Reading an antibody interface, one mutant at a time

The surface covered here is a patch of strands, loops and a little helix, where charged side chains lie beside exposed aromatic ones. It belongs to a putative PepSY-like beta-lactamase inhibitor from Leeuwenhoekiella, and the binder is an antibody Fv. Structures are computed, as is every verdict on binding; nothing was measured.

Target sequence: MKNVKLMLLGLTGITAVHAQDLTPDRVPQAIRASFQQNYAQATDVEWEQEYPGYSVAFEVDRMDHEIWYDKSGAILKSEQELTVDELPQGVHDALLKAHKDFTIEEVEKLDIKGKITYTVELEKGWFQEREVVVDATGKILSDLED

Starting design: VH: EVQLQESGAELMKPGASVKISCKATGYSYISFVTEWIKQRPGHSLEWIGEIYTGDGETYYNEKVKGKVTFTADASSNTAYMQLSSLTSEDSAVYYCARRGYLRQYWGQGTTLTVSS VL: DIELTQSPATLSVTPGDSVSLSCRASQSVSNKLHWYQQKSHESPRLLIKYVSSLLSGIPSRFSGSGSGTDFTLSINSVETEDFGVYFCQQTYSENVTFGGGTKLDIK

Computed backbone of the complex, before any changes:
Amino acid sequence: MKNVKLMLLGLTGITAVHAQDLTPDRVPQAIRASFQQNYAQATDVEWEQEYPGYSVAFEVDRMDHEIWYDKSGAILKSEQELTVDELPQGVHDALLKAHKDFTIEEVEKLDIKGKITYTVELEKGWFQEREVVVDATGKILSDLED
Amino acid sequence: EVQLQESGAELMKPGASVKISCKATGYSYISFVTEWIKQRPGHSLEWIGEIYTGDGETYYNEKVKGKVTFTADASSNTAYMQLSSLTSEDSAVYYCARRGYLRQYWGQGTTLTVSS
Amino acid sequence: DIELTQSPATLSVTPGDSVSLSCRASQSVSNKLHWYQQKSHESPRLLIKYVSSLLSGIPSRFSGSGSGTDFTLSINSVETEDFGVYFCQQTYSENVTFGGGTKLDIK
């Protein structure tokens, strides 16, 4: 379980309602088919009903993913953990220019219908931590001490 | 490949001072934070503190305040730890470590022996 | 200082066994608990940060769990390269401390 996701509550814009996990047969077939087509390698798959549709949390190669679907199976948004190497070079460079002596420790990508932002955990030694939200062009949107 | 090279073993007398160095080579995305760790023979690891090579900020274990001083030279990628007023309790292996992009890097250790 | 008590002090196993190493803190350290390995005549290396986050290059047979005061390092199917001493470390306090270590030894 990763602590980074607790720091994202203000960034998603969608408040998760605590709900019971759904068995896959209670999820519309269109949504299951879309999910299976795109994420055949997923493990630890957990479905929830989340207005206005459904969400699924899962892992690929130990990296956390979550997708929100509407009732028709269209993707409303997705979140996925990235390795630091998967961060676009321009975003990476902008982060470290702004935060000298920090290292990038965790990266999460948020995609809302093609609008991409990254939430990045930065560390400097054991005692300084920052959470930075940055868009695909490298513009810093939020910068909070943890 | 990133490597941390510590200065060589030291044989010192009580009351003296010594300065141990930790030079980084093969640099890529490595933090400028250098940690120092002490290990006496047959004992656990003891955290001494850390220095941020970029701005010189330091954190010391409370037990070592007044005995240990960290400095750094960013132009040579070298961190230093000075121990003063040496006693036999200072005899140990001293490691430096730096956090990199995907892993932590460690020096090979510097053995300090303090004997009369 | 926050004391970290590791148990057992020594654990003798055969390669292929699965093991759990315990670390107990004298007060809550939240998730600021990390695990190191030190093989004979080598520098320590960091295995796990923040309870459960494996560093790059660390085999997936290593895992960590726990919270607050009670933490566990698990090794699923020990390999010969895993023998050595394991230390936990807390960084909740600026007076950082390590546990006394657990020696993982061949039976």

H: and L: mark the binder's heavy and light chains, numbered sequentially, while unprefixed residues belong to the target. Each mutant is built from and compared with the working design, the best so far.

What happens when H:p.Tyr29Ile in CDR-H1, L:p.Ser53Trp in CDR-L2 and L:p.Glu94Tyr in CDR-L3 come together? Prediction: binding is greatly impaired. H:Tyr29 lay against Leu96 and L:Glu94 against Phe127, while L:Ser53 had no regular partner. The mutant cannot be placed reliably, and no single edit can be blamed.

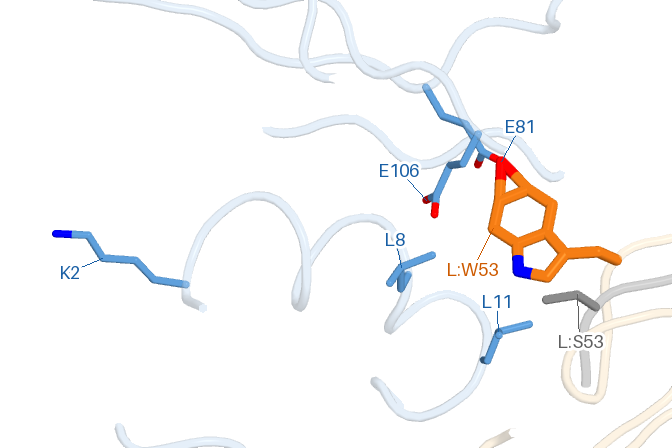
L:p.Ser53Trp with Lys2, Leu8, Leu11, Glu81 and Glu106, showing the old side chain in gray, the new in orange and target residues in blue. In every panel, a dashed line is a polar contact in that particular model; some don't hold up in repeat predictions, and the text doesn't count them.

How does H:p.Glu50Val in CDR-H2 fare? Prediction: it impairs binding. The glutamate hydrogen-bonded to the Trp126 backbone and touched Phe127. Valine, short and nonpolar, does neither, and H:Val33 trades Lys124 and Gly125 for Asp101. This position probably needs reach and polarity.

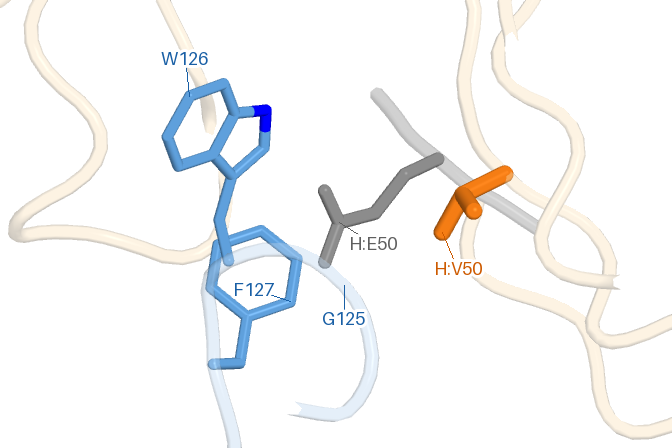
H:p.Glu50Val with Gly125, Trp126 and Phe127.

What does H:p.Tyr29Gly do? Prediction: binding is essentially unchanged, and the working design stays. Removing the ring loses the Leu96 contact, while H:Tyr52 gains one with Gly125. The Leu96 contact therefore seems dispensable.

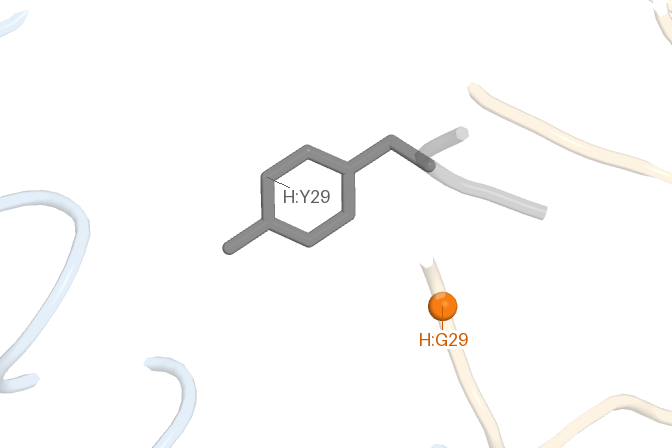
H:p.Tyr29Gly, with the old binder laid onto the new pose and no target residue near enough to draw.

What follows from H:p.Arg99Lys in CDR-H3? Prediction: the exchange impairs binding. Arginine formed a salt bridge with Glu123, hydrogen-bonded to the Gly125 backbone and rested against Trp126. Lysine keeps only the salt bridge, suggesting that arginine's broad, flat tip supplies more than charge.

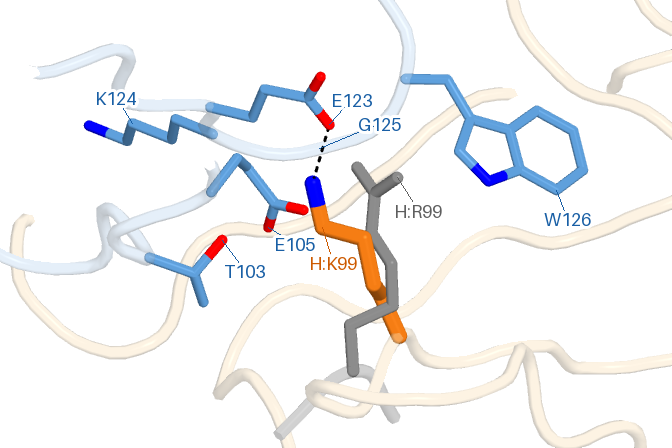
H:p.Arg99Lys with Glu105, Glu123, Gly125 and Trp126.

What is the effect of H:p.Tyr59Trp in CDR-H2? Prediction: binding is impaired. Tyrosine sat against Phe127, and with tryptophan no dependable pose emerges. The larger ring may fit poorly, though no modelled contacts confirm this.

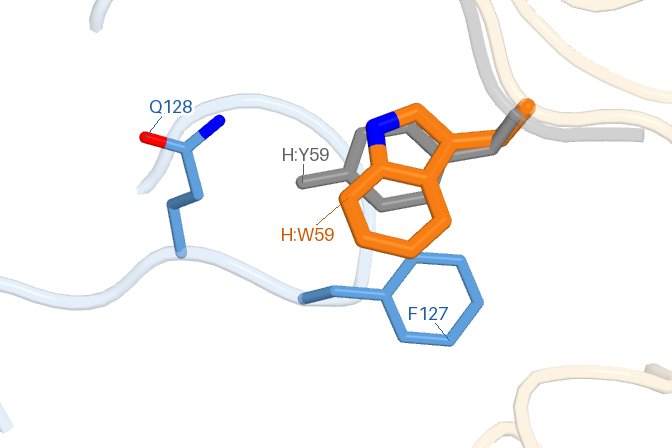
H:p.Tyr59Trp with Phe127 and Gln128.

How do H:p.Arg99Asn and H:p.Arg103Lys, both in CDR-H3, fare together? Prediction: the pair impairs binding. The pose is uncertain. H:Arg103 had no lasting target contact, so suspicion falls on short, neutral asparagine, which cannot reproduce the Glu123 salt bridge, but the edits are not separated here.

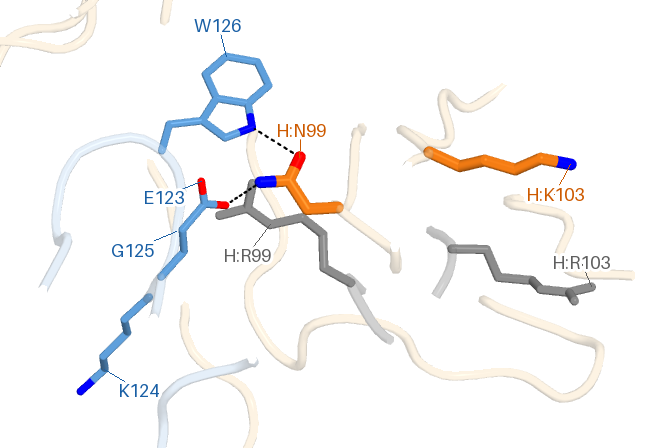
H:p.Arg99Asn and H:p.Arg103Lys with Glu123, Lys124, Gly125 and Trp126.

What about H:p.Tyr29Asn and L:p.Glu94Ile with H:p.Asp55Asn in CDR-H2? Prediction: together they severely impair binding. H:Asp55 sat near the like-charged Asp101 but also paired with Lys124, so neutralizing it would remove attraction along with repulsion. The residues touching Leu96 and Phe127 change too, and without a trustworthy pose the cause stays open.

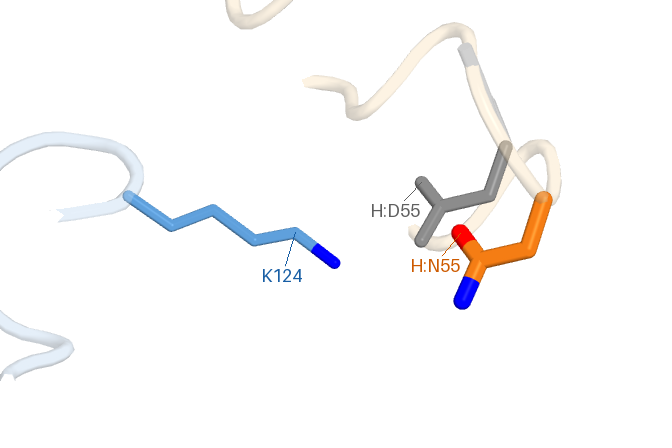
H:p.Asp55Asn with Lys124.

Where does H:p.Glu50Lys lead? Prediction: it impairs binding sharply. No convincing pose is found. Like valine, lysine cannot accept a hydrogen bond from the Trp126 backbone, and its positive charge may be an added burden.

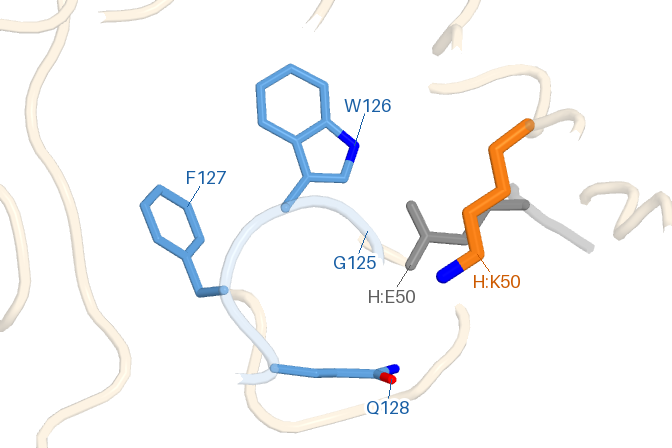
H:p.Glu50Lys with Gly125, Trp126, Phe127 and Gln128.

What does L:p.Tyr50Asn in CDR-L2 do? Prediction: it improves binding, and this mutant becomes the working design. Tyrosine hydrogen-bonded to Glu123 and Glu129 and leaned on Glu123. Asparagine only grazes Glu123, and L:Gln89 loses touch with Trp126. These losses do not explain the gain, although a smaller polar group may suit the acidic surroundings.

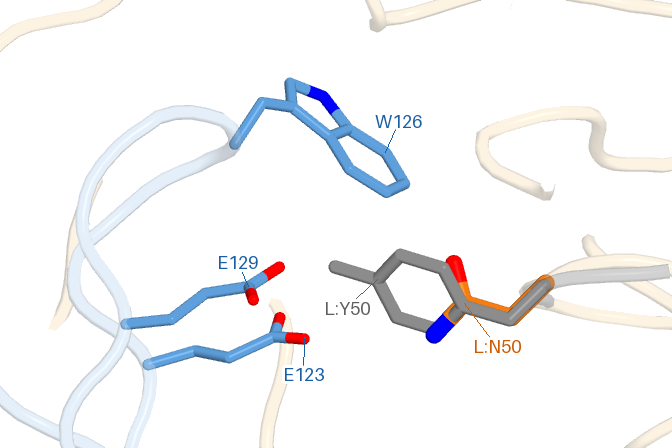
L:p.Tyr50Asn with Glu123, Trp126 and Glu129.

What comes of H:p.Tyr101Asp in CDR-H3 with L:p.Thr91Ser in CDR-L3? Prediction: binding is about the same, so neither edit is kept. Tyrosine covered Thr83, Val84 and Glu105 and hydrogen-bonded to the Val84 backbone. Aspartate touches Val84 and Ile104, with hydrogen bonds to His92 and the Ile104 backbone. Serine preserves threonine's contact with Trp126, but H:Glu35 loses its side-chain interactions there. Gains and losses may cancel.

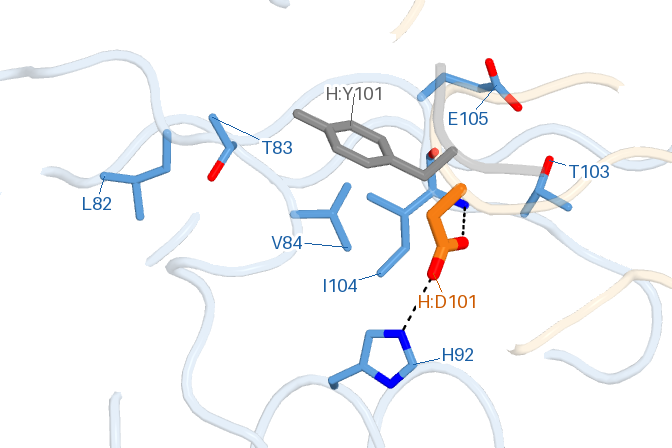
H:p.Tyr101Asp with Thr83, Val84, His92, Ile104 and Glu105.

And H:p.Tyr101Met with L:p.His34Met in CDR-L1? Prediction: binding is heavily impaired. Flexible methionines replace the ring beside Val84 and the ring beside Trp126, and the complex has no reliable arrangement. Either edit, or both, could be responsible.

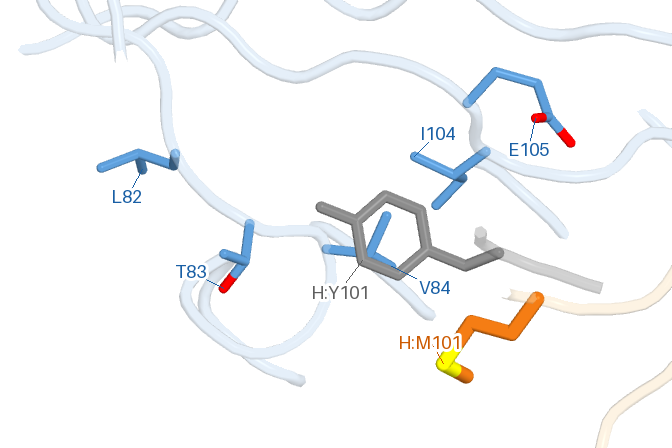
H:p.Tyr101Met with Thr83, Val84, Ile104 and Glu105.

How does H:p.Arg99Ser compare? Prediction: it greatly impairs binding. Serine merely brushes Trp126 and loses the bonds to Glu123 and Gly125, while L:His34 and L:Lys49 also part from Trp126. Taken with lysine and asparagine, this suggests that arginine's length, charge and hydrogen bonding work together.

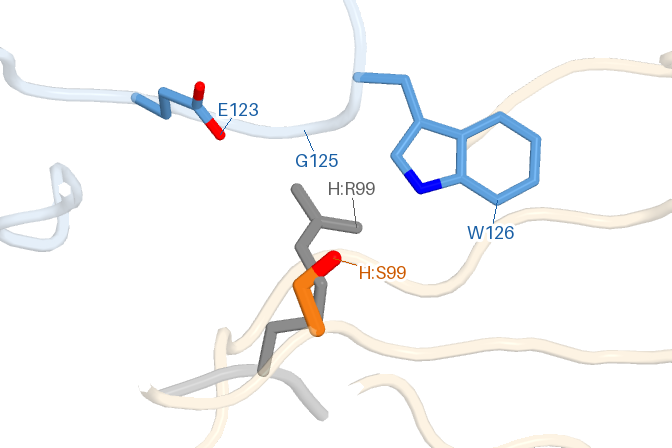
H:p.Arg99Ser with Glu123, Gly125 and Trp126.

What happens with H:p.Tyr52Gly in CDR-H2 plus H:p.Leu102Gln and H:p.Arg103Lys in CDR-H3? Prediction: binding improves, and all three edits enter the working design. Glycine gives up tyrosine's contact with Lys124 and its hydrogen bonds to that residue's backbone and to Gln128. Neither CDR-H3 position touches the target consistently, before or after. The contacts leave the benefit unexplained, and it can be credited only to the set.

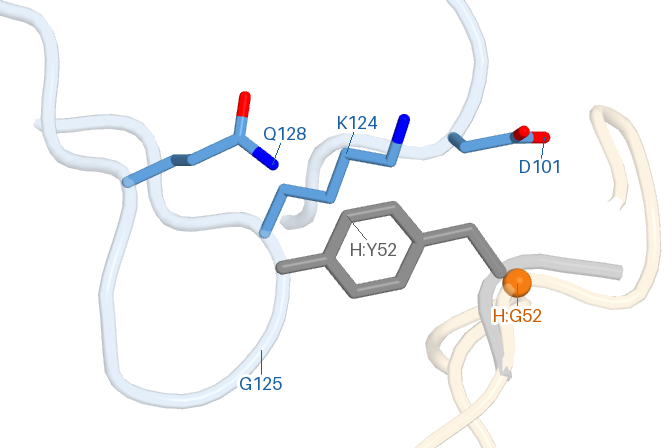
H:p.Tyr52Gly with Asp101, Lys124, Gly125 and Gln128.

What does H:p.Tyr101Lys bring? Prediction: this edit impairs binding. Tyrosine lay across Thr83, Val84 and Glu105, whereas lysine makes only glancing contact with Asp85. The pose shifts and H:Arg99 leaves Trp126. Staying seated near Val84, as tyrosine and aspartate did, may matter more than offering acidic neighbours a positive charge.

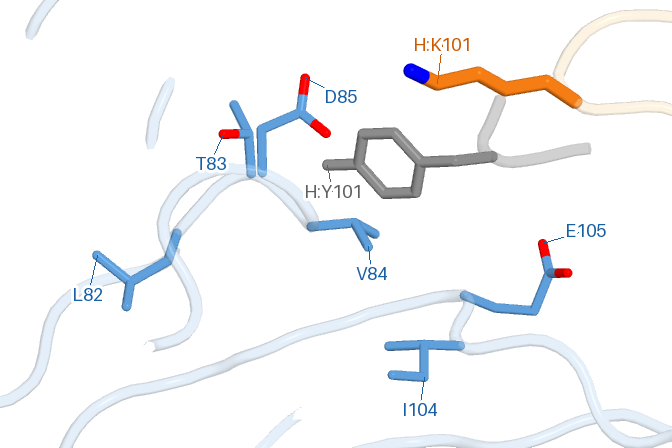
H:p.Tyr101Lys with Thr83, Val84, Asp85 and Glu105.

What results from H:p.Ser31Phe with H:p.Phe32Gly in CDR-H1? Prediction: the pair improves binding and joins the working design. Serine only skimmed Asp101 and Thr103, while the old phenylalanine lay against Asp101. Now H:Phe31 rests on Lys100 and Asp101, the H:Gly32 backbone hydrogen-bonds to Asp101, and H:Arg99 gains a salt bridge with Glu105. Moving the ring along by one position plausibly lets the backbone approach, though neither edit was tried alone.

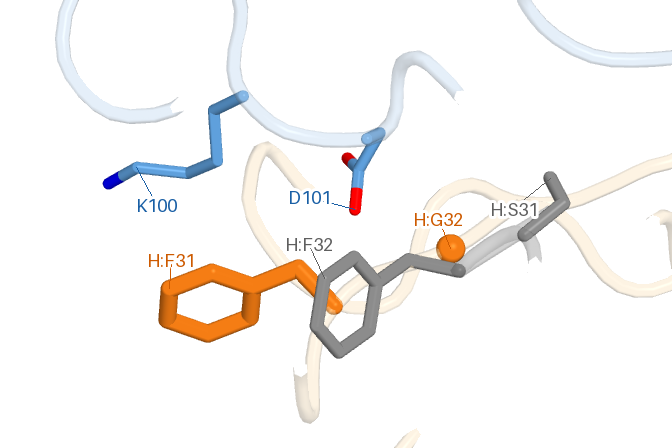
H:p.Ser31Phe and H:p.Phe32Gly with Lys100 and Asp101, the old binder laid onto the new pose.

The best design overall carries L:p.Tyr50Asn, H:p.Ser31Phe, H:p.Phe32Gly, H:p.Tyr52Gly, H:p.Leu102Gln and H:p.Arg103Lys. It is predicted to bind far better than the starting design, and its interface is modelled with confidence.

Final design: VH: EVQLQESGAELMKPGASVKISCKATGYSYIFGVTEWIKQRPGHSLEWIGEIGTGDGETYYNEKVKGKVTFTADASSNTAYMQLSSLTSEDSAVYYCARRGYQKQYWGQGTTLTVSS VL: DIELTQSPATLSVTPGDSVSLSCRASQSVSNKLHWYQQKSHESPRLLIKNVSSLLSGIPSRFSGSGSGTDFTLSINSVETEDFGVYFCQQTYSENVTFGGGTKLDIK

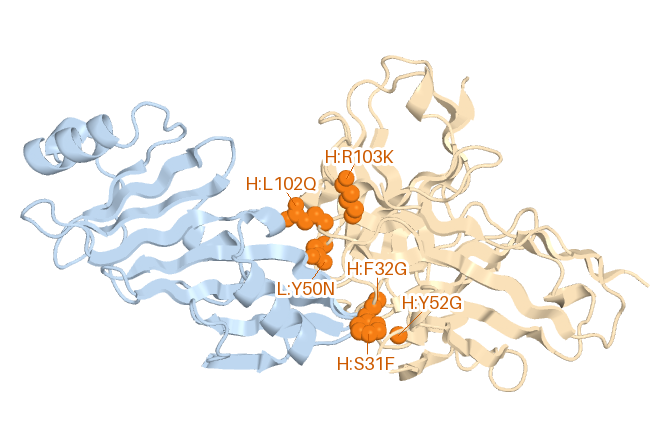
The whole final complex, with the target pale blue, the binder pale orange and side chains that differ from the start as orange spheres.

The predictions favor a binder that encloses Trp126 and Phe127. In the final model, Trp126 sits among residues from both chains, including H:Glu35, H:Trp47, H:Trp106, L:Thr91 and L:Phe98. Phe127 meets H:Glu50 and H:Tyr59, where the original glutamate and tyrosine are preferred over the replacements tried.

Around that core, the predictions favor complementary charges: arginine at H:99 for Glu105 and Glu123, lysines at L:49 and L:32 for Glu105 and Glu129, and acids at H:55 and H:57 for Lys124. They also favor a residue at H:101 that stays against Val84, phenylalanine at H:31 paired with glycine at H:32 beside Lys100 and Asp101, and a small polar residue at L:50. Glycine at H:52 is supported only alongside its companion edits, and the ring at H:29 appears optional.

On the same computed evidence, avoid replacing H:Arg99 even with lysine, putting valine or lysine at H:50, enlarging H:Tyr59 to tryptophan, or placing lysine at H:101. Avoid judging by contacts alone as well, since some mutants shed them and are still predicted to improve binding.